A minibinder for a ferric uptake regulation protein

The target is the ferric uptake regulation protein of Tannerellaceae, from a family of metal-sensing transcriptional regulators. Its site is an exposed strand and the neighbouring helix and loops. The 64-residue starting binder lays its second strand along the target's, with its two helices nearby. All structures and binding outcomes here are computed predictions, and none comes from an assay.

Target sequence: MTPDLYDFEKMKARFSRYLIEKGMRKTTERFMILDHICRIQGHFDVEMLHKQLDDDHFHVSRASIYNTIETLMDAHIVIRHQFTAQLVQYELHDAAATHHHAICSYCGAVKEIKDERLSDGVSRLRTPRFTYEYHSLYLYGICSKCKFRMAHRSKKSVAT

Starting binder: QRTLDEFKAELEKDYYVDIKIYKNKKKKTAYLEIILFAKDPLGNPMSLDEVIDLVAQMIPNIPQ

Computed backbone of the complex, before any changes:
Amino acid sequence: MTPDLYDFEKMKARFSRYLIEKGMRKTTERFMILDHICRIQGHFDVEMLHKQLDDDHFHVSRASIYNTIETLMDAHIVIRHQFTAQLVQYELHDAAATHHHAICSYCGAVKEIKDERLSDGVSRLRTPRFTYEYHSLYLYGICSKCKFRMAHRSKKSVAT
Amino acid sequence: QRTLDEFKAELEKDYYVDIKIYKNKKKKTAYLEIILFAKDPLGNPMSLDEVIDLVAQMIPNIPQ
């Protein structure tokens, strides 16, 4: 049995506990947004989530979505990935703990990497005076598509 | 166990590394963000598959 099937009821309970602890209101809007995040089962951005909610006839502003995501990040339920300067995506924290990311520096394509040796190695690093909680690992290089385009762009320039 | 600074220093011999620590002072916990840009010894960008292979071999073998 794998933990990568994200149960809305489990996440709802964690979020409810956080909201009570912070004295924040448990609104239907916040939990509808969380429910749709759990349905995505992957990376998402504000626009993707906004469209998905609208398609389900639950109309919320982008500002409300952004504010709920920030609260979910403060609750350690969602994590933010700044993959490139122009590409920000989010993911459930528990999902992000199961993999790392490789990003093409040229096109921004993202590949998930699963290698427990990487996770184990990083988790053994000492952080003085603080207890390690989790980490994100981002590896940057050039995807084969971009590498091919760069080589053929040079050859095309010469041939014509 | 090695320190974060020792790990960073080993990687920086050959690669650009950016390691950030985000601390929650109330809970005394830390989150690490590790960003590695891989280039070959001549400074040319590496393919993603080469970067993945390099890092997967490197982390288990980095001495304390």

Every swap is in the binder, and each mutant is compared with the parent sequence, the best design so far.

The first mutant combines Arg2 to Glu, Leu4 to Phe, Leu36 to Asn and Ala56 to Lys. Arg2 and Leu4 touch target Leu125, Leu36 pairs with the target strand, and Ala56 grazes the target helix. Carrying these swaps, the modelled complex appears less stable. Lys56 gains a salt bridge to target Asp115, but Glu2 detaches. Asn36 keeps its backbone hydrogen bonds, though its polar side chain may suit the surroundings poorly.

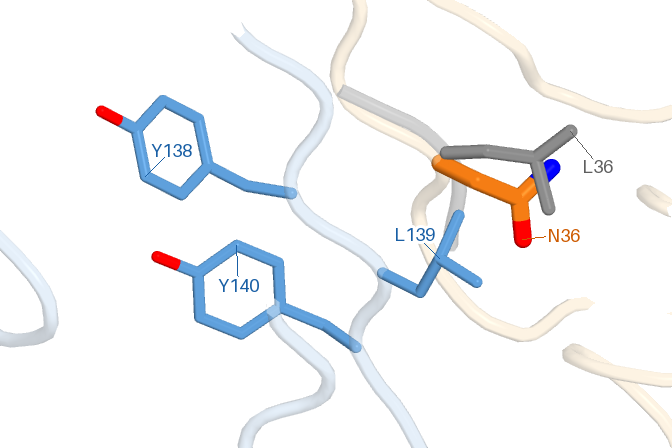
Leu36 to Asn beside target Tyr138, Leu139 and Tyr140, with the old side chain gray, the new one orange and target residues blue. These views use one predicted model apiece and draw its polar contacts as dashes; some don't hold up in repeat predictions, and the text doesn't count them.

Next come Lys23 to Trp, Lys27 to Ser and Ser47 to Val. Of the old residues, only Lys23 has a firm contact, with target Phe130. These swaps leave predicted binding as is. Trp23 loses that contact, while Ser27 hydrogen-bonds to target His76 and Val47 meets target Lys147, perhaps an even trade.

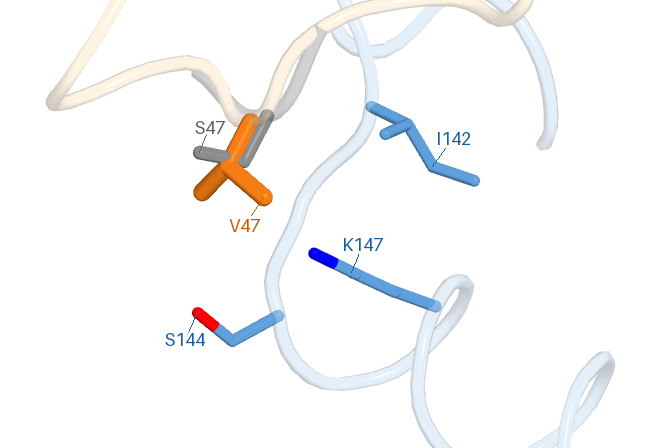
Ser47 to Val near target Ile142, Ser144 and Lys147.

Lys23 to Arg, Thr29 to Glu, Glu33 to Lys and Ile52 to Leu alter residues touching target Phe130, Glu133, Tyr138 and Ile113, respectively. With these installed, the binder is predicted to be inferior. Leu52 reaches more of the target, but Glu29 replaces a hydrogen bond to target Glu133 with a nearby like charge, a plausible penalty.

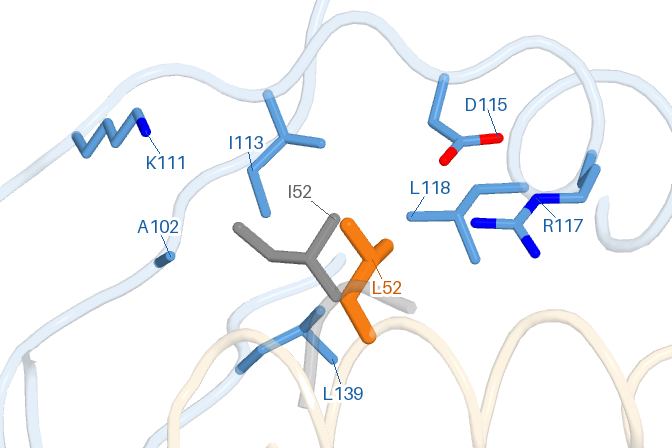
Ile52 to Leu among target Ile113, Asp115, Leu118 and Leu139.

Arg2 to Leu and Leu4 to Ile change the residues on target Leu125, while Glu33 to Ile changes one on target Tyr138. The modelled complex appears as stable as the parent's. Ile4 and Ile33 keep those contacts, and Leu2 retains only a backbone bond to target Arg126. The acid at position 33 seems dispensable.

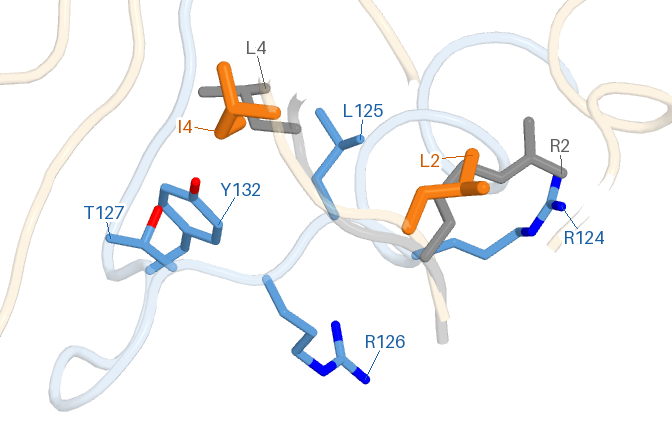
Arg2 to Leu and Leu4 to Ile near target Leu125 and Arg126.

Another mutant has Asn24 to Lys, Leu32 to Ile and Pro45 to Lys. Asn24 skims target Phe130, Leu32 rests on target Thr127 and His135, and Pro45 on target Ile142. The combination weakens predicted binding. Lys24 forms a salt bridge with target Glu133, but Lys45 leaves target Ile142 and Ile32 keeps only its backbone pairing. The lost packing may outweigh the new ion pair.

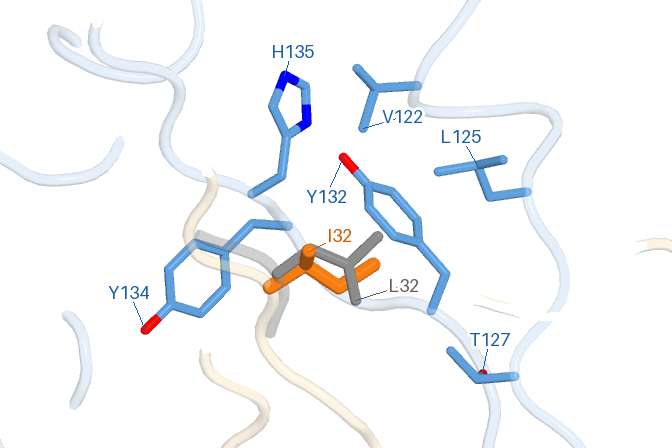
Leu32 to Ile near target Thr127, Tyr132 and His135.

Arg2 to Glu returns with Phe37 to Tyr and Ile59 to Val. Arg2 touches target Leu125, Phe37 target Tyr140, and Ile59 target Leu118 and Gly121. The result is predicted to be an equivalent binder. Glu2 moves to target Pro128, Tyr37 holds its place, and the shorter Val59 loses target Leu118 but bonds through its backbone to target Arg124, possibly compensating.

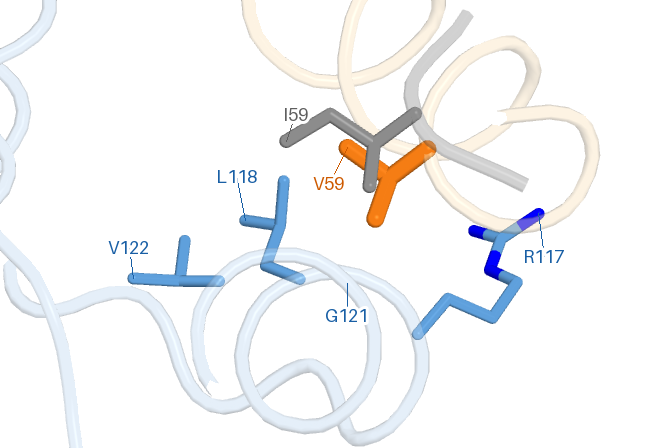
Ile59 to Val beside target Leu118 and Gly121.

Thr3 to Val, Glu33 to Gln and Ile34 to Leu follow. Thr3 is marginal, Glu33 lies on target Tyr138, and Ile34 on target Val122 and Leu137. The complex appears equally stable in the prediction. Gln33 and Leu34 reproduce the old contacts, so leucine apparently serves this hydrophobic patch too.

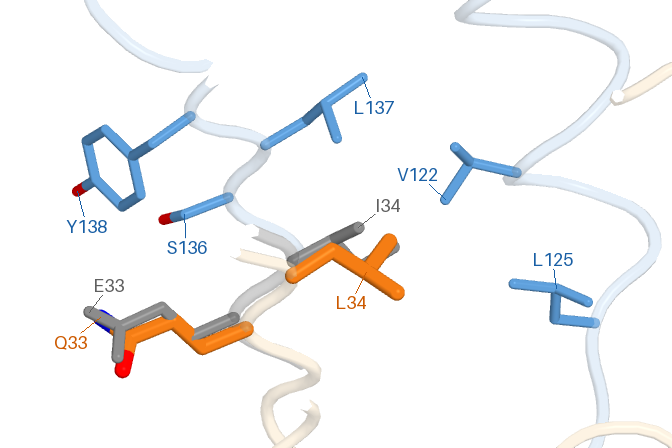
Ile34 to Leu and Glu33 to Gln by target Val122, Leu137 and Tyr138.

Leu32 to Gln, Leu36 to Met and Phe37 to Tyr alter the pairing strand, while Leu48 to Ala trims a residue nestled among target residues 102 to 104, Gly141 and Cys143. Together they greatly weaken predicted binding, and no reliable bound arrangement emerges. Tyr37 is tolerated earlier, so suspicion falls on the three lost leucines, without singling one out.

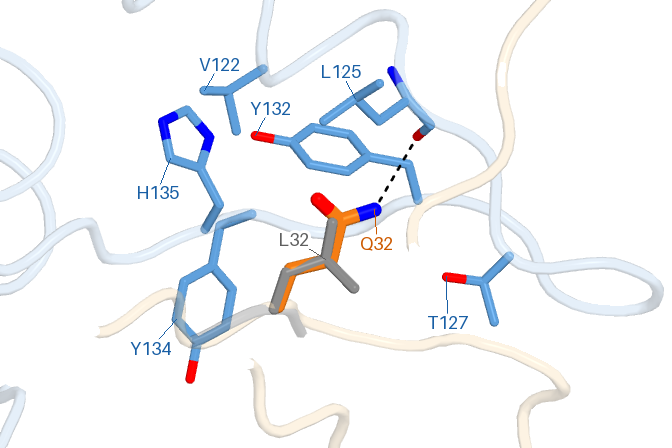
Leu32 to Gln near target Val122, Leu125, Thr127 and His135.

Ile52 to Val and Ala56 to Gly shrink two helix residues, one touching target Ile113 and one scarcely reaching the target. With both installed, the binder is expected to be equivalent. Neither new residue makes a lasting contact, suggesting that the old contacts contribute little in this parent.

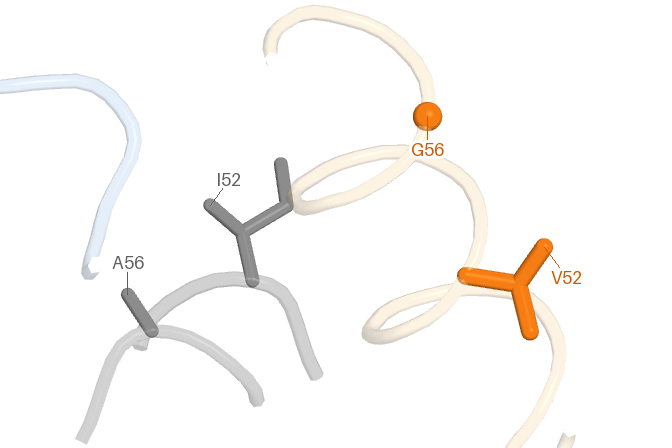
Ile52 to Val and Ala56 to Gly, with the old binder overlaid on the new pose and no target residue close enough to draw.

Lys23 to Tyr, Leu32 to Lys and Asp49 to Glu change contacts with target Phe130, target Thr127 and His135, and target Lys111, respectively. The modelled complex appears less stable. Tyr23 keeps its contact, but Glu49 loses the salt bridge. Lys32 hydrogen-bonds to the backbone of target Val122 and Leu125, yet partly burying its charge may cost more than those bonds return.

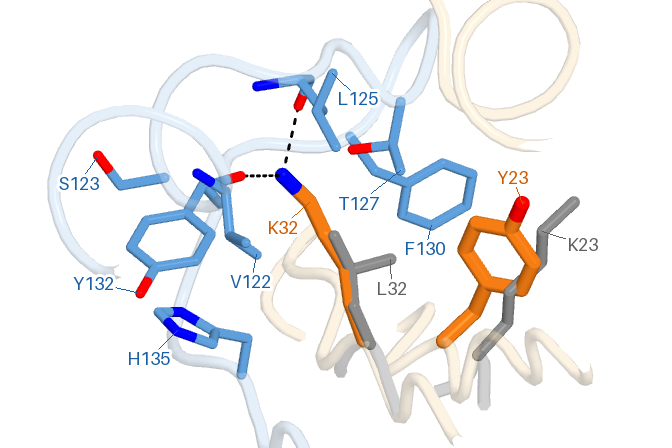
Leu32 to Lys and Lys23 to Tyr near target Val122, Leu125 and Phe130.

Ile35 to Thr and Phe37 to Arg now accompany Ala56 to Gly. Ile35 lies on target Tyr138 and Tyr140, Phe37 on target Tyr140, and Ala56 is peripheral. The trio strengthens predicted binding and becomes the parent sequence. Thr35 and Arg37 both touch target Tyr140, and binder Leu36 gains target Leu137. This face of the strand may prefer polar residues, and arginine can stack on an aromatic ring, but no swap is isolated.

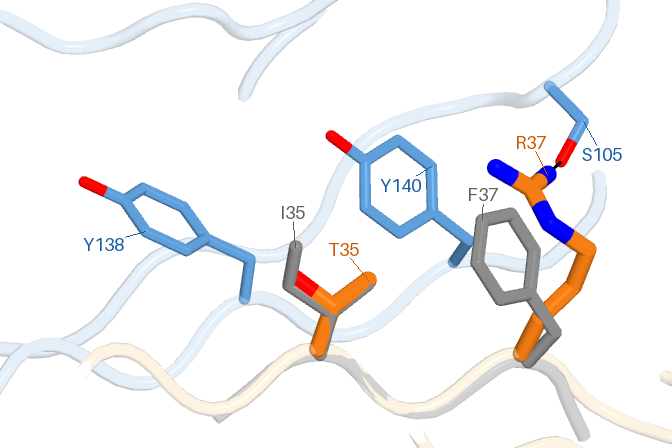
Ile35 to Thr and Phe37 to Arg beside target Tyr138 and Tyr140.

Ile34 to Asn is paired with Val51 to Leu. Ile34 sits on target Val122 and Leu137, while Val51 now only brushes target Leu139. This binder is predicted to be far inferior, with no dependable placement on the target. An amide in the hydrophobic patch is a likely cause, although Leu51 could also crowd the fold.

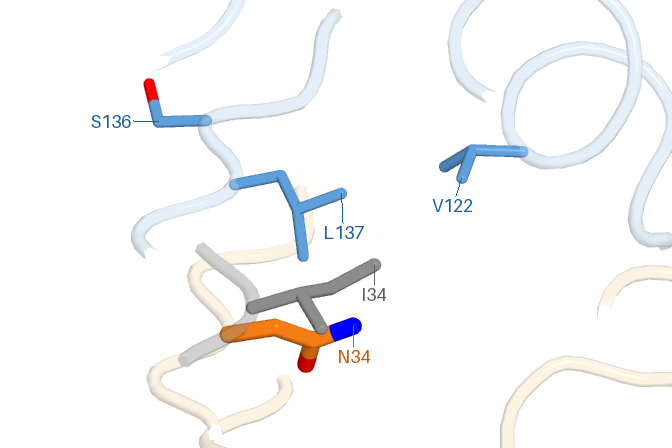
Ile34 to Asn near target Val122, Ser136 and Leu137.

Ile34 to Val, Leu36 to Val and Ile52 to Asp come next. Ile34 covers target Val122 and Leu137, Leu36 target Leu137 and Leu139, and Ile52 target Ala102 and Ile113. The computed complex appears less stable. Val34 loses target Val122, Val36 loses target Leu137, and Asp52 approaches target Asp115. Thinner packing and charge repulsion may both contribute.

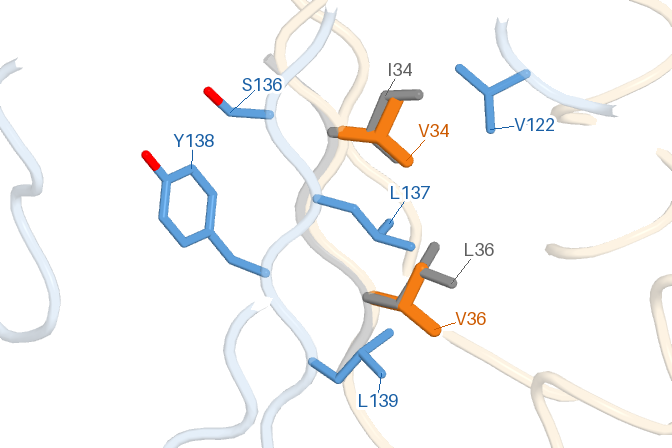
Ile34 to Val and Leu36 to Val by target Val122, Leu137 and Leu139.

Gly43 to Asn and Pro45 to Lys alter a binder loop, where Gly43 is free of the target and Pro45 touches target Ile142 and Met150. The pair strengthens predicted binding and joins the parent sequence. Neither new residue holds the target, but the binder shifts. Its Tyr15, Ile21 and Pro41 reach target Leu139, Tyr132 and Tyr106, while its N-terminal residues release target Leu125. Lys45 also appears in an earlier weaker mutant, so any benefit probably depends on context.

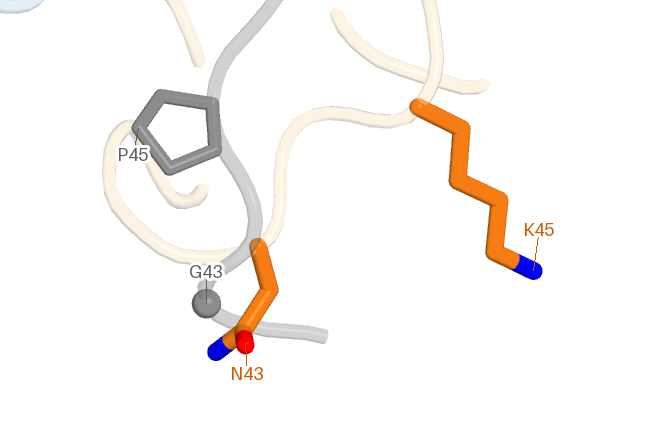
Pro45 to Lys and Gly43 to Asn, with the old binder overlaid on the new pose and no target residue near enough to show.

Ala30 to Pro and Leu32 to Met change two strand-paired residues that both touch target Tyr132. With these installed, the binder is expected to be inferior. Met32 adds target His135, but the pose moves and binder positions 28 and 30 lose their backbone bonds to target Thr131. Proline has no amide hydrogen to donate, which probably frays the pairing.

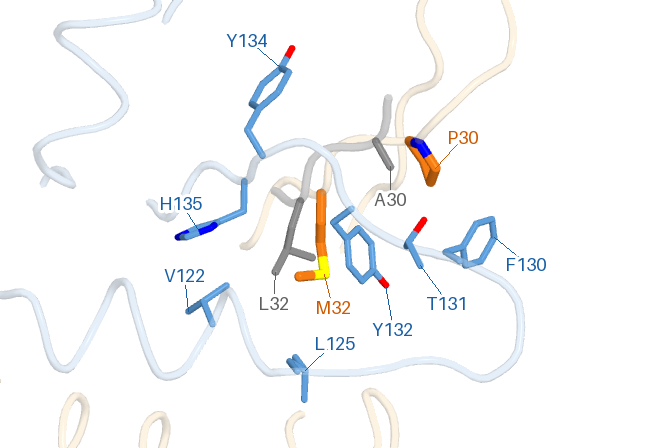
Leu32 to Met and Ala30 to Pro near target Thr131, Tyr132 and His135.

Ile34 to Leu recurs with Ala38 to Tyr. Ile34 touches target Leu137, and Ala38 bonds through its backbone to target Tyr140. The modelled complex appears much less stable. Both positions stay paired, but the binder shifts and its Tyr15, Ile21 and Pro41 lose their recent contacts. Since an earlier parent tolerates Leu34, the bulk of Tyr38 is the likelier problem.

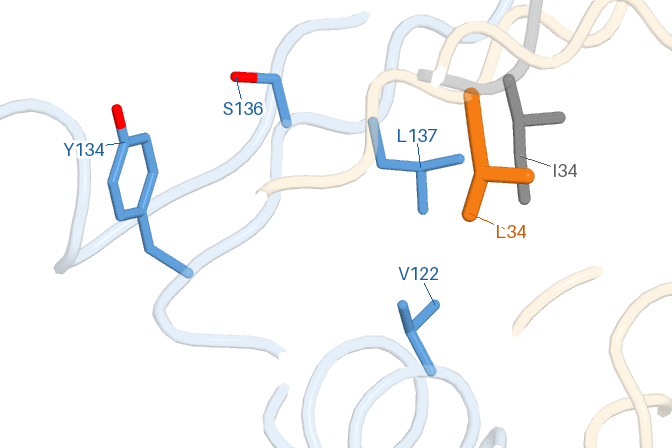
Ile34 to Leu beside target Val122 and Leu137.

Lys26 to Asp, Val51 to Ala and Val55 to Thr affect a free loop residue and two valines touching target Leu139 and Leu118, respectively. The swaps weaken predicted binding. None of the new residues keeps hold of the target, and the pose changes. Smaller or more polar side chains presumably support the helix less well against these leucines.

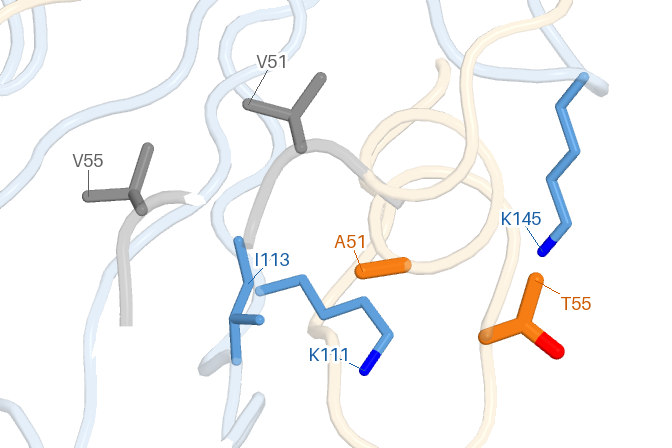
Val51 to Ala and Val55 to Thr, with the old binder overlaid on the new pose, near target Lys111, Ile113 and Lys145.

Tyr15 to Ala, Lys26 to Met and Leu36 to Phe are tried together. Tyr15 and Leu36 both touch target Leu139, Leu36 also target Leu137, and Lys26 nothing steadily. The binder is predicted to be far inferior. Ala15 loses its contact, Phe36 loses target Leu137, and the pose shifts. Removing one ring and adding another probably spoils the fit around target Leu139.

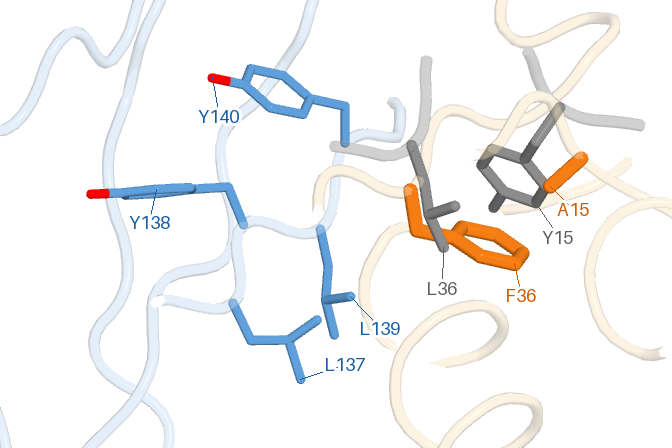
Leu36 to Phe and Tyr15 to Ala near target Leu137 and Leu139.

Asp5 to Glu, Asp18 to Ser, Lys26 to Asp and Ile52 to Leu form another mutant. Only Ile52 contacts the target, at Asp115, Arg117 and Leu118. The modelled complex appears more stable, and this becomes the parent sequence. Leu52 keeps target Asp115 and Arg117, the other three stay clear, and binder Asn24 gains a hydrogen bond to target Glu133. These contacts do not readily explain the gain, and both Asp26 and Leu52 also occur in weaker mutants.

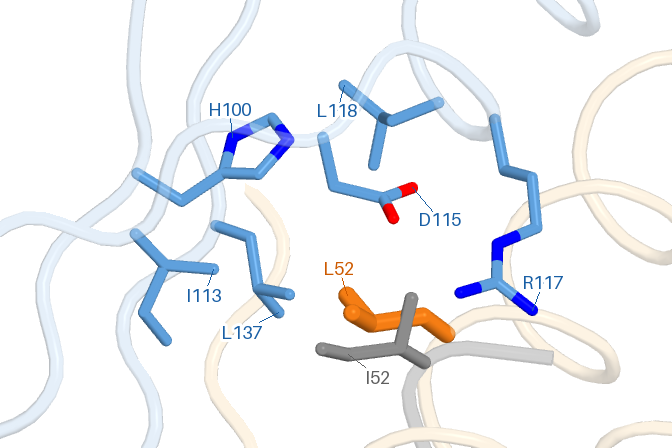
Ile52 to Leu beside target Asp115, Arg117 and Leu118.

That mutant is the best overall, predicted to bind far better than the start, with a confidently modelled interface. It carries Glu5, Ser18, Asp26, Thr35, Arg37, Asn43, Lys45, Leu52 and Gly56.

Final binder: QRTLEEFKAELEKDYYVSIKIYKNKDKKTAYLEITLRAKDPLNNKMSLDEVLDLVGQMIPNIPQ

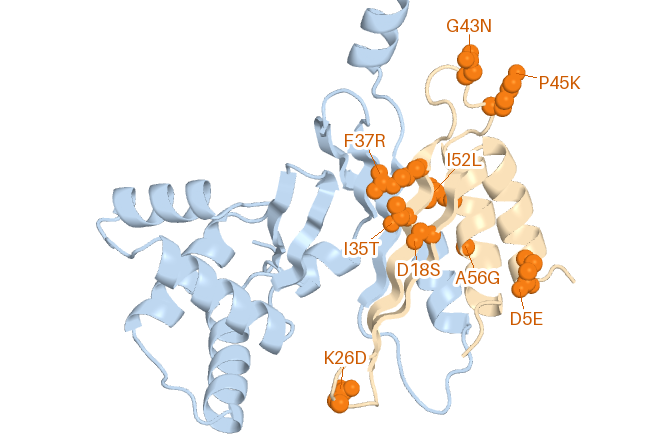
The final complex, with the target pale blue, the binder pale orange and side chains that differ from the start as orange spheres.

The predictions favor unbroken backbone pairing between binder residues 28 to 38 and target Thr131 to Tyr140. They favor medium-sized aliphatic side chains along it: leucine at 32 by target Tyr132 and His135, isoleucine at 34 on target Leu137, and leucine at 36 on target Leu137 and Leu139. Binder positions 33, 35 and 37, facing target Tyr138 and Tyr140, accept polar residues. Around this strand, the favored design keeps Tyr15 on target Leu139, Pro41 and Leu42 on target Ile142, and hydrophobic Val55 and Ile59 against the target helix at Leu118.

Although the swaps always come in groups, the predictions argue against polar or charged residues at binder positions 32, 34 and 36, proline at 30, bulk at 38, and acids at 29 or 52 near target Glu133 or Asp115.